# Editing a minibinder against a Thermoprotei protein phosphatase

The target was a protein phosphatase from Thermoprotei, possibly a single domain of it.

Target sequence: MVISWVVRNKVAASGKPSSFGDIKLWKAEGIGSVVVLNEDHELKHLGGLQGYLEVLRDLGFEVLSTPIRDFWIPTLEQALETVKWIESRVKAGDKVLIHCNAGLGRTGVISACYLVYTQGMSWREAVAKVREARPGSLENLVQEKFVEKFEKYVKKRGGP

Starting binder: QYTREEIYRQAREFFRELFRRVRANGGEPTPEEREDYEFLKRAFLDPLTEDELERLIAEVRRLQ

The two are predicted to dock like this:
């Protein structure tokens, strides 16, 4: 498992664990909060979505489960609520890991949206920074264009 | 960044999935699905012409 820091020592990206043993790397990095973007069928090797979330919580993680269909995009409201949750954990002094299957597509979208929302980056700057931290992030044109749509959405709402 | 072949492949995949969801809902798109349709069209108009995109969408509808 490879962990990539989108924001050094605050926000990380990875693929899903192959087994619960992989989660030890998260604790070693001081990660205490996890965003799970997977749908249930993607996590059968870990006991399905609910079984996986239960284990994470039993291990002491704060967990947000907000599934996004593979190769798809979130809704604007889903993305906003997710990045606000990440920001709240970071402000509380925690480190947050975001994961989907490979940690590239859906994770890349949420990571880029986080940079747009919290750091005022343009969508192009945010996508470039996520790709610098984790090569291959954002796997299709629609995911890229979603980050642009999200930037416009948060600017209309006044941002943070 | 994407080749023309990759753009066509992505467009077919996204429209196929959207139309599948609309059919699964009984064939009438929800307001959210209508917004998704317009977003997908706008996303692909930069790399494709309007004519290319219209032909692609028609093709996907016929194969569904």
């Amino acid at each position: 498992m490879v962990i990539s820091w989108v924001v050094r020592n605050k926000v990380a990206a990875s693929g899903k664990p192959s087994s619960f043993g992989d989660i030890k790397l998260w604790k070693a990095e001081g990660i205490g909060s996890v965003v799970v973007l997977n749908e249930d069928h993607e996590l059968k090797h870990l006991g399905g979505l609910q079984g996986y979330l239960e284990v994470l919580r039993d291990l002491g993680f704060e967990v947000l489960s907000t599934p996004i269909r593979d190769f798809w995009i979130p809704t604007l409201e889903q993305a906003l609520e997710t990045v606000k949750w990440i920001e709240s954990r970071v402000k509380a002094g925690d480190k947050v890991l975001i994961h989907c299957n490979a940690g590239l597509g859906r994770t890349g979208v949420i990571s880029a949206c986080y940079l747009v929302y919290t750091q005022g980056m343009s969508w192009r700057e945010a996508v470039a920074k996520v790709r610098e931290a984790r090569p291959g992030s954002l796997e299709n044109l629609v995911q890229e264009k979603f980050v642009e749509k999200f930037e416009k959405y948060v600017k209309k709402r006044g941002g943070p | 960044q994407y080749t023309r072949e990759e753009i066509y492949r992505q467009a077919r995949e996204f429209f196929r999935e959207l139309f599948r969801r609309v059919r699964a809902n009984g064939g009438e798109p929800t307001p959210e699905e209508r917004e998704d349709y317009e977003f997908l069209k706008r996303a692909f108009l930069d790399p494709l012409t309007e004519d290319e995109l219209e032909r692609l969408i028609a093709e996907v509808r016929r194969l569904q």

Every structure and every effect on binding described here was predicted by computation, and none was measured.

## The second helix beside the target's K145

The first candidate, A43K, underperformed the starting design by a wide margin in silico. The binder's A43, in its second helix, had rested against the target's K145, and with lysine there the complex could not be modelled reliably. A long, positive side chain probably crowded and repelled the target's lysine. The edit was dropped.

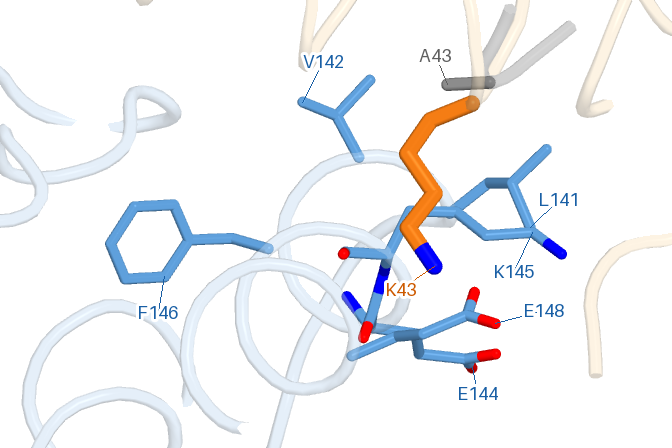
The binder's A43K, laid onto the earlier pose near the target's V142, E144 and K145, with the old side chain gray, the new one orange and target residues blue. Throughout, dashed lines are the polar contacts of just the one model drawn; the text follows the consensus of the predictions, so the two can differ.

D46T made no appreciable difference in silico. On the same helix, D46 had formed a salt bridge with the target's K145, which threonine only grazed, while the binder's Y2 gained contact with the target's E144. The salt bridge seemed dispensable, but without an improvement the aspartate stayed.

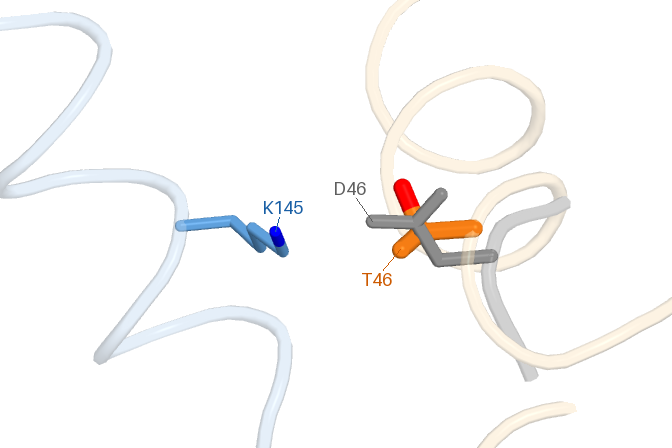
D46T on the binder, beside the target's K145.

## Aromatic side chains around the target's L141 and V142

With F14V, the candidate underperformed heavily in silico. F14, in the binder's first helix, had lain against the target's W72, N140 and V142. Valine still reached W72 and V142 but lost N140, suggesting that a large ring was needed to fill the space between them.

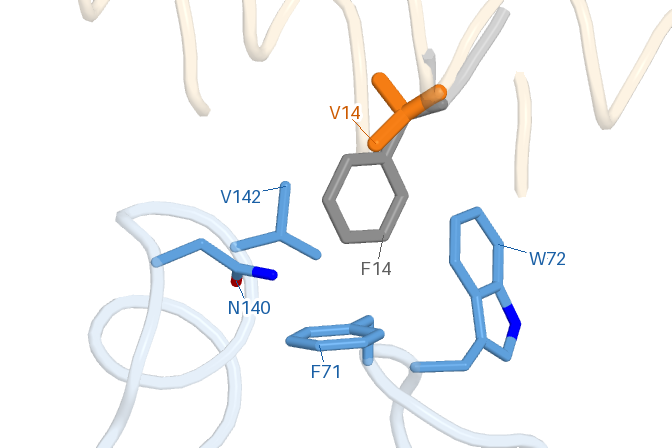
F14V among the target's F71, W72, N140 and V142.

F44L also underperformed the starting design badly in silico. From the second helix, F44 had covered the target's L141 and V142, whereas leucine made only a glancing contact with L141. Hydrophobic character alone was apparently insufficient without the ring's reach and breadth.

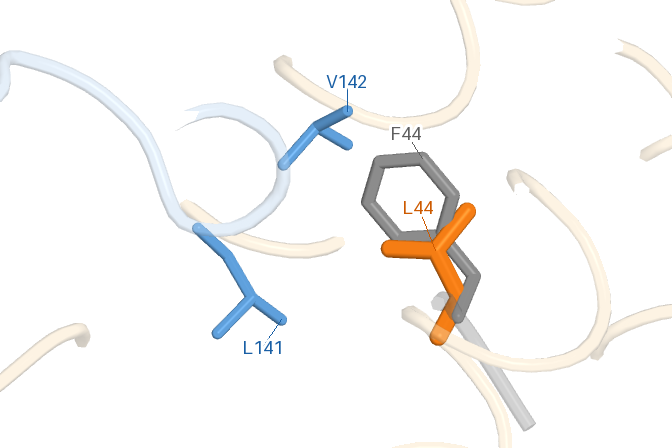
F44L facing the target's L141 and V142.

The Y2R candidate underperformed severely in silico. Y2, in the binder's N-terminal loop, had leaned on the target's N140 and L141 and hydrogen-bonded to E144 and the N140 backbone. The arginine variant yielded no trustworthy binding arrangement. Although arginine can pair with glutamate, it may have been unable to replace a rigid ring carrying a hydroxyl. The starting design remained the best so far.

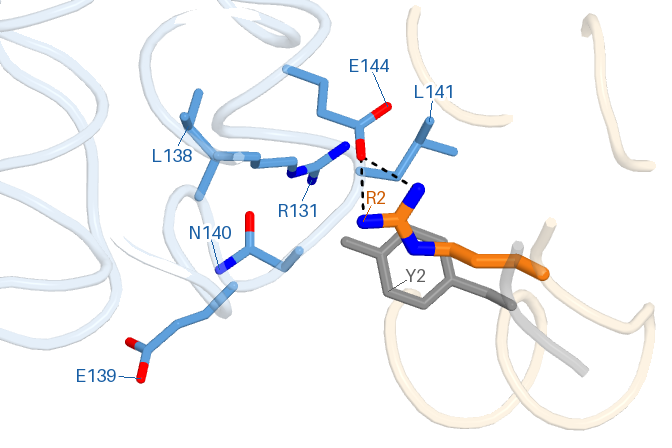
Y2R near the target's R131, N140, L141 and E144.

P47Y outperformed the starting design in silico and was carried forward. At the end of the binder's second helix, proline had touched only the target's L141, while tyrosine reached both L141 and K145. The ring plausibly buried more of the leucine and the lysine's hydrocarbon stem. Elsewhere on the binder, E35 gained a salt bridge to the target's K149, D46 settled against K145, and Y2 moved its backbone hydrogen bond from N140 to L141.

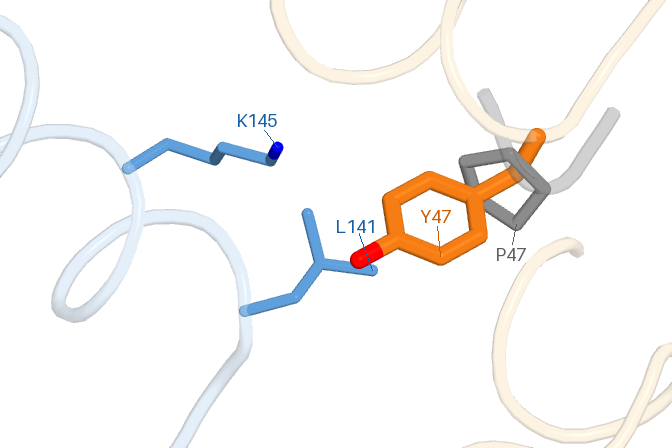
P47Y alongside the target's L141 and K145.

Y2F underperformed this new best design in silico and was not kept. Phenylalanine lay against the target's E139, N140 and L141, but lost tyrosine's hydrogen bonds to E144 and the L141 backbone. Taken with the larger setback from arginine, this suggested that both the ring and its hydroxyl mattered at the binder's position 2.

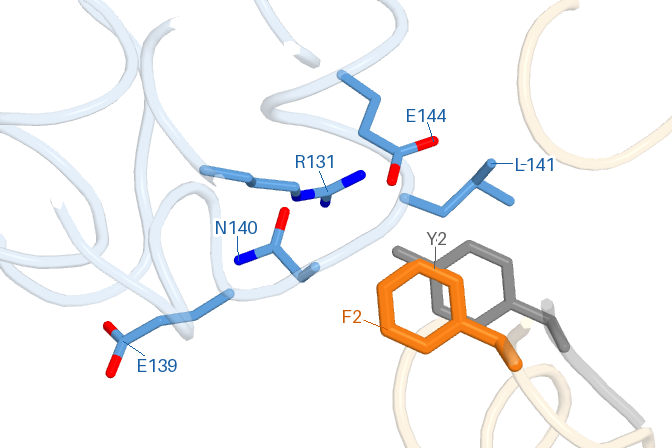
Y2F beside the target's E139, N140, L141 and E144.

## Around the target's W72 loop

Shortening an acidic side chain in the first helix, E17D, gave a candidate that outperformed the best design so far in silico. Aspartate kept the salt bridge that glutamate had by then formed with the target's R69, but gave up contact with W72. The binder's D36 and L40 now met W72, while its R21 left W72 and its D46 no longer packed against K145. The shorter side chain may have let the tryptophan nestle against the second helix. D17 joined Y47 in the design.

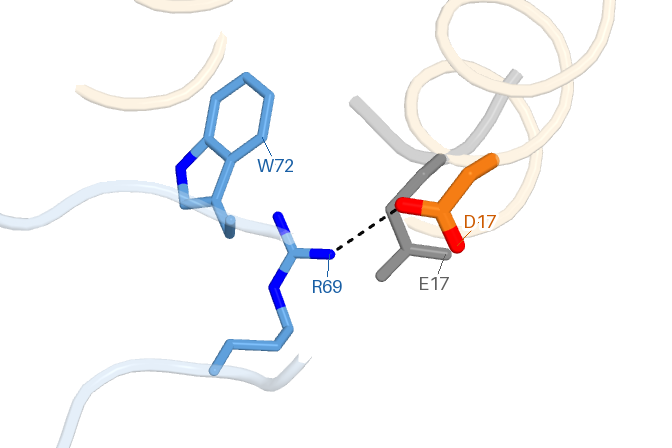
E17D near the target's R69 and W72.

E32R underperformed in silico and was set aside. E32, in the binder's second helix, had made no consistent contact with the target, and arginine merely brushed the target's W72, I73 and T75. These faint contacts did not explain the decline.

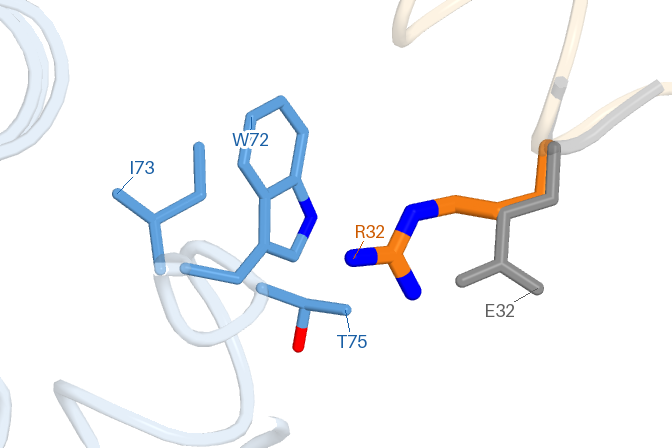
E32R next to the target's W72, I73 and T75.

In silico, E13F outperformed the best design so far, and it was retained. The glutamate, in the binder's first helix, had lacked a stable partner, whereas phenylalanine lay against the target's F71. Pairing the rings probably extended the buried hydrophobic surface along this loop.

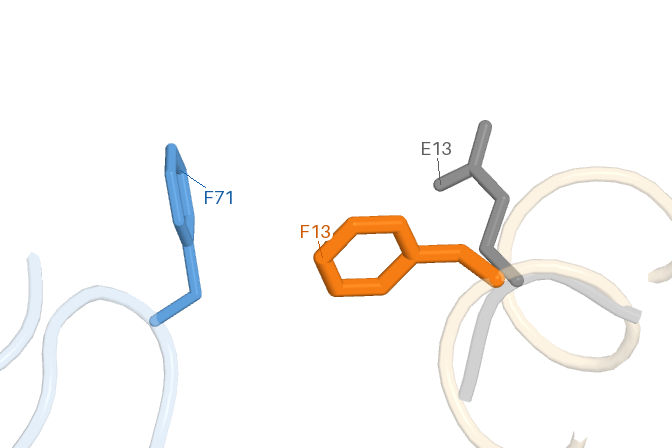
E13F against the target's F71.

## The second helix over the target's V142 and K149

The E35D candidate performed about as well in silico as the best design so far. The shorter acid lost E35's salt bridge to the target's K149, but the binder's R42 also ceased to sit near that lysine. Either the lost attraction and the relieved repulsion offset each other, or neither mattered much. E35 was left in place.

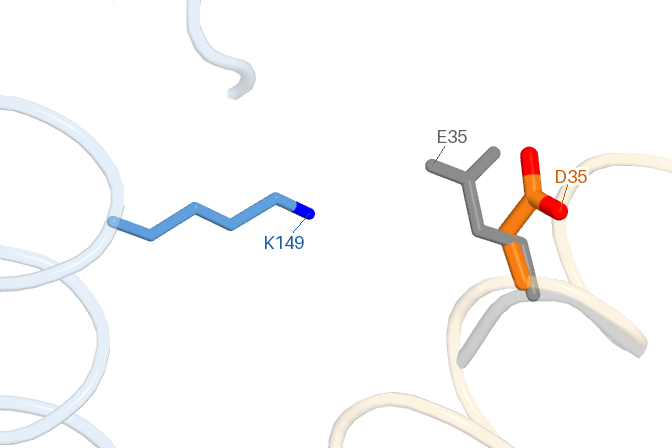
E35D near the target's K149.

L40F underperformed in silico. The binder's L40 had fitted against the target's W72 and V142. Phenylalanine kept V142 but exchanged W72 for K145 and K149, and the binder shifted on the target. Its Y2 moved from packing on E144 to packing and hydrogen bonding at N140, and its I7 reached L141, while its Q10 lost packing with L141 and its F14 with N140. The ring was probably too bulky for the original fit.

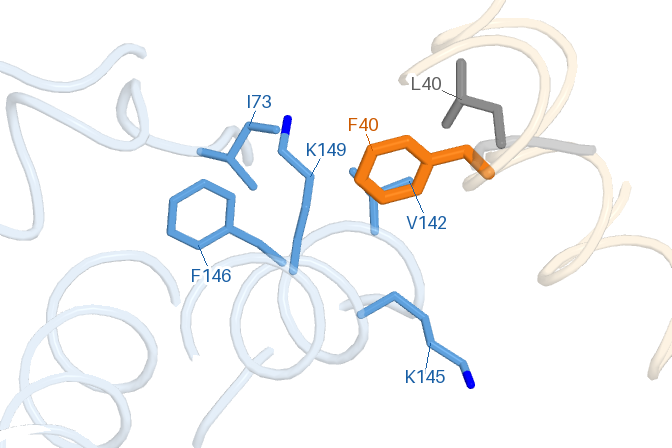
L40F, with the old binder laid onto the new pose, among the target's I73, V142, K145, F146 and K149.

A polar residue at the same position, L40Q, underperformed the best design so far by a large margin in silico. Glutamine only skimmed the target's W72 and V142. The binder's Q10 again lost packing with L141, and its Y2 picked up N140. Together, the two variants suggested a site suited to a nonpolar side chain of leucine's size, and L40 stayed.

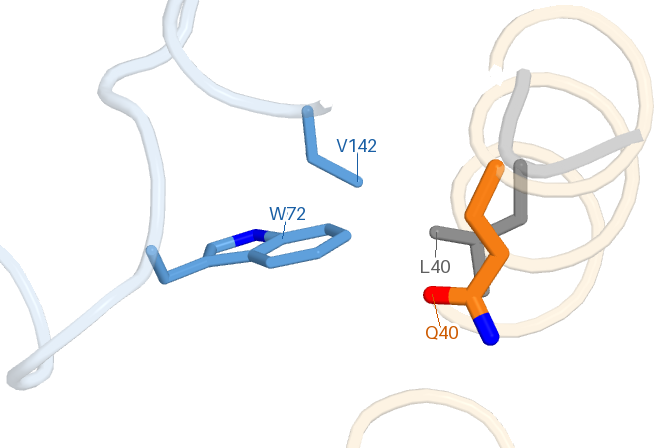
L40Q between the target's W72 and V142.

F39D sharply underperformed in silico and was discarded. The binder's F39 had nestled among the target's I73, V142, K145, F146 and K149. Aspartate replaced all of that with a salt bridge to K149, evidently poor compensation for leaving a largely hydrophobic hollow unfilled.

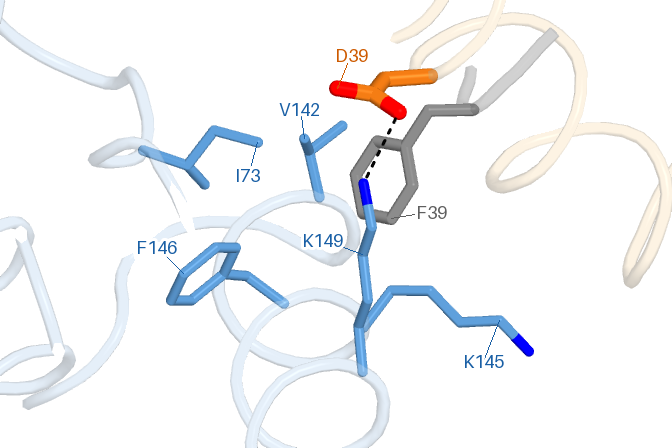
F39D at the site formed by the target's I73, V142, K145, F146 and K149.

## The margins of the interface

R20A left performance essentially unchanged in silico. In the starting design, this first-helix arginine had sat near the like-charged R69 of the target, but in the best design so far it had no lasting contact, and neither did alanine. There was presumably little repulsion left to remove, and R20 was kept.

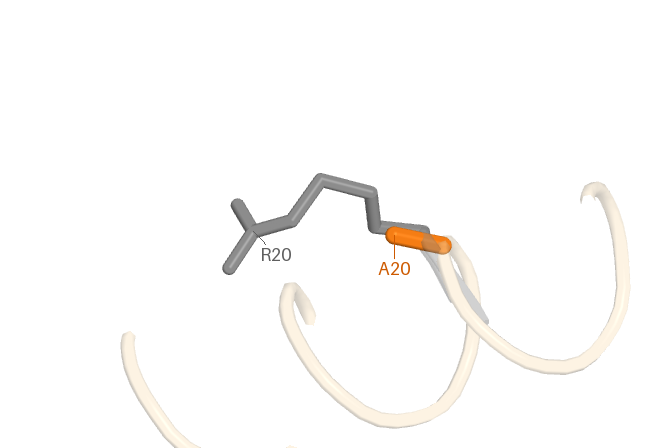
R20A on the binder, with no target residue close enough to be drawn.

Tried again, now with F13 present, E32R outperformed the best design so far in silico and was adopted. Where glutamate had found no partner, arginine hydrogen-bonded to the backbone of the target's I73 and lay against T75. The binder's F14 gained the target's F71, its L18 gained W72, and its D17 traded the R69 salt bridge for a hydrogen bond to W72. E13F was the only sequence difference from the earlier E32R candidate, so F13 may have helped seat the loop within the arginine's reach, although that mechanism remained an inference.

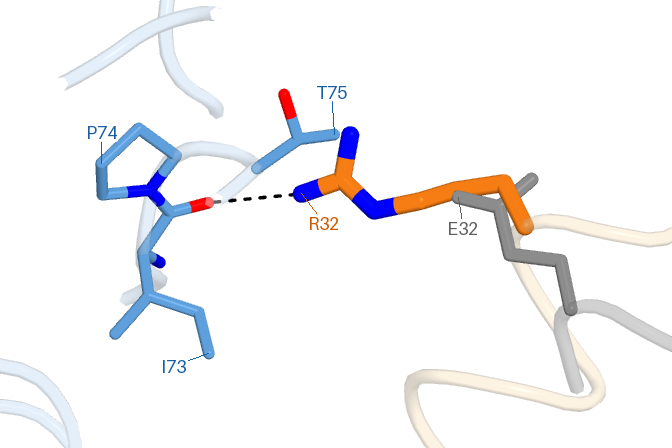
E32R beside the target's I73, P74 and T75.

## The resulting interface

The best design overall carried E13F, E17D, E32R and P47Y. It far outperformed the starting design in silico, and its interface was predicted with confidence.

Final binder: QYTREEIYRQARFFFRDLFRRVRANGGEPTPREREDYEFLKRAFLDYLTEDELERLIAEVRRLQ

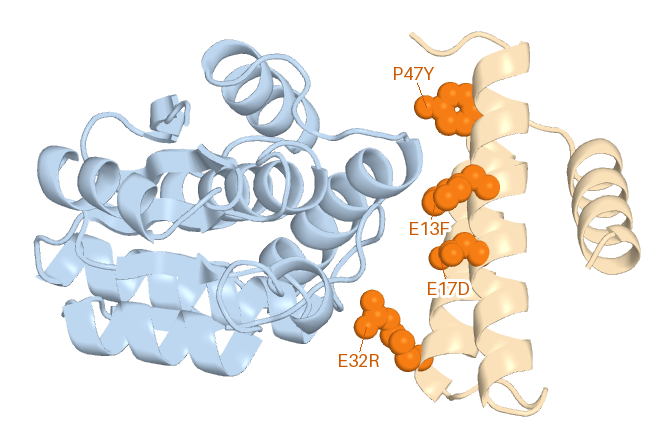
The whole final complex, with the target pale blue, the binder pale orange and the side chains that differ from the start as orange spheres.

The predictions favored a hydrophobic core over the target's W72, I73, L141, V142 and F146. It was carried by large rings at the binder's F14, F39 and F44 and a medium-sized nonpolar side chain at L40, with a small residue at position 43 beside the target's K145. At binder position 2 they favored tyrosine, able both to rest on the target's L141 and to hydrogen-bond to its backbone and to E144. The binder's Q10 also bonded to that backbone, but was never varied.

Around this core, the predictions favored more aromatic cover, from the binder's F13 on the target's F71 and its Y47 on L141. They also favored a short acid at binder position 17 and, only with F13 present, an arginine at 32 reaching the target's I73 backbone. The salt bridges to the target's K145 and K149 could each be lost at little predicted cost. The changes to avoid were shrinking the core rings, putting polar or charged groups in place of core hydrophobic residues, enlarging L40, replacing Y2 with arginine or phenylalanine, and placing a lysine against the target's K145.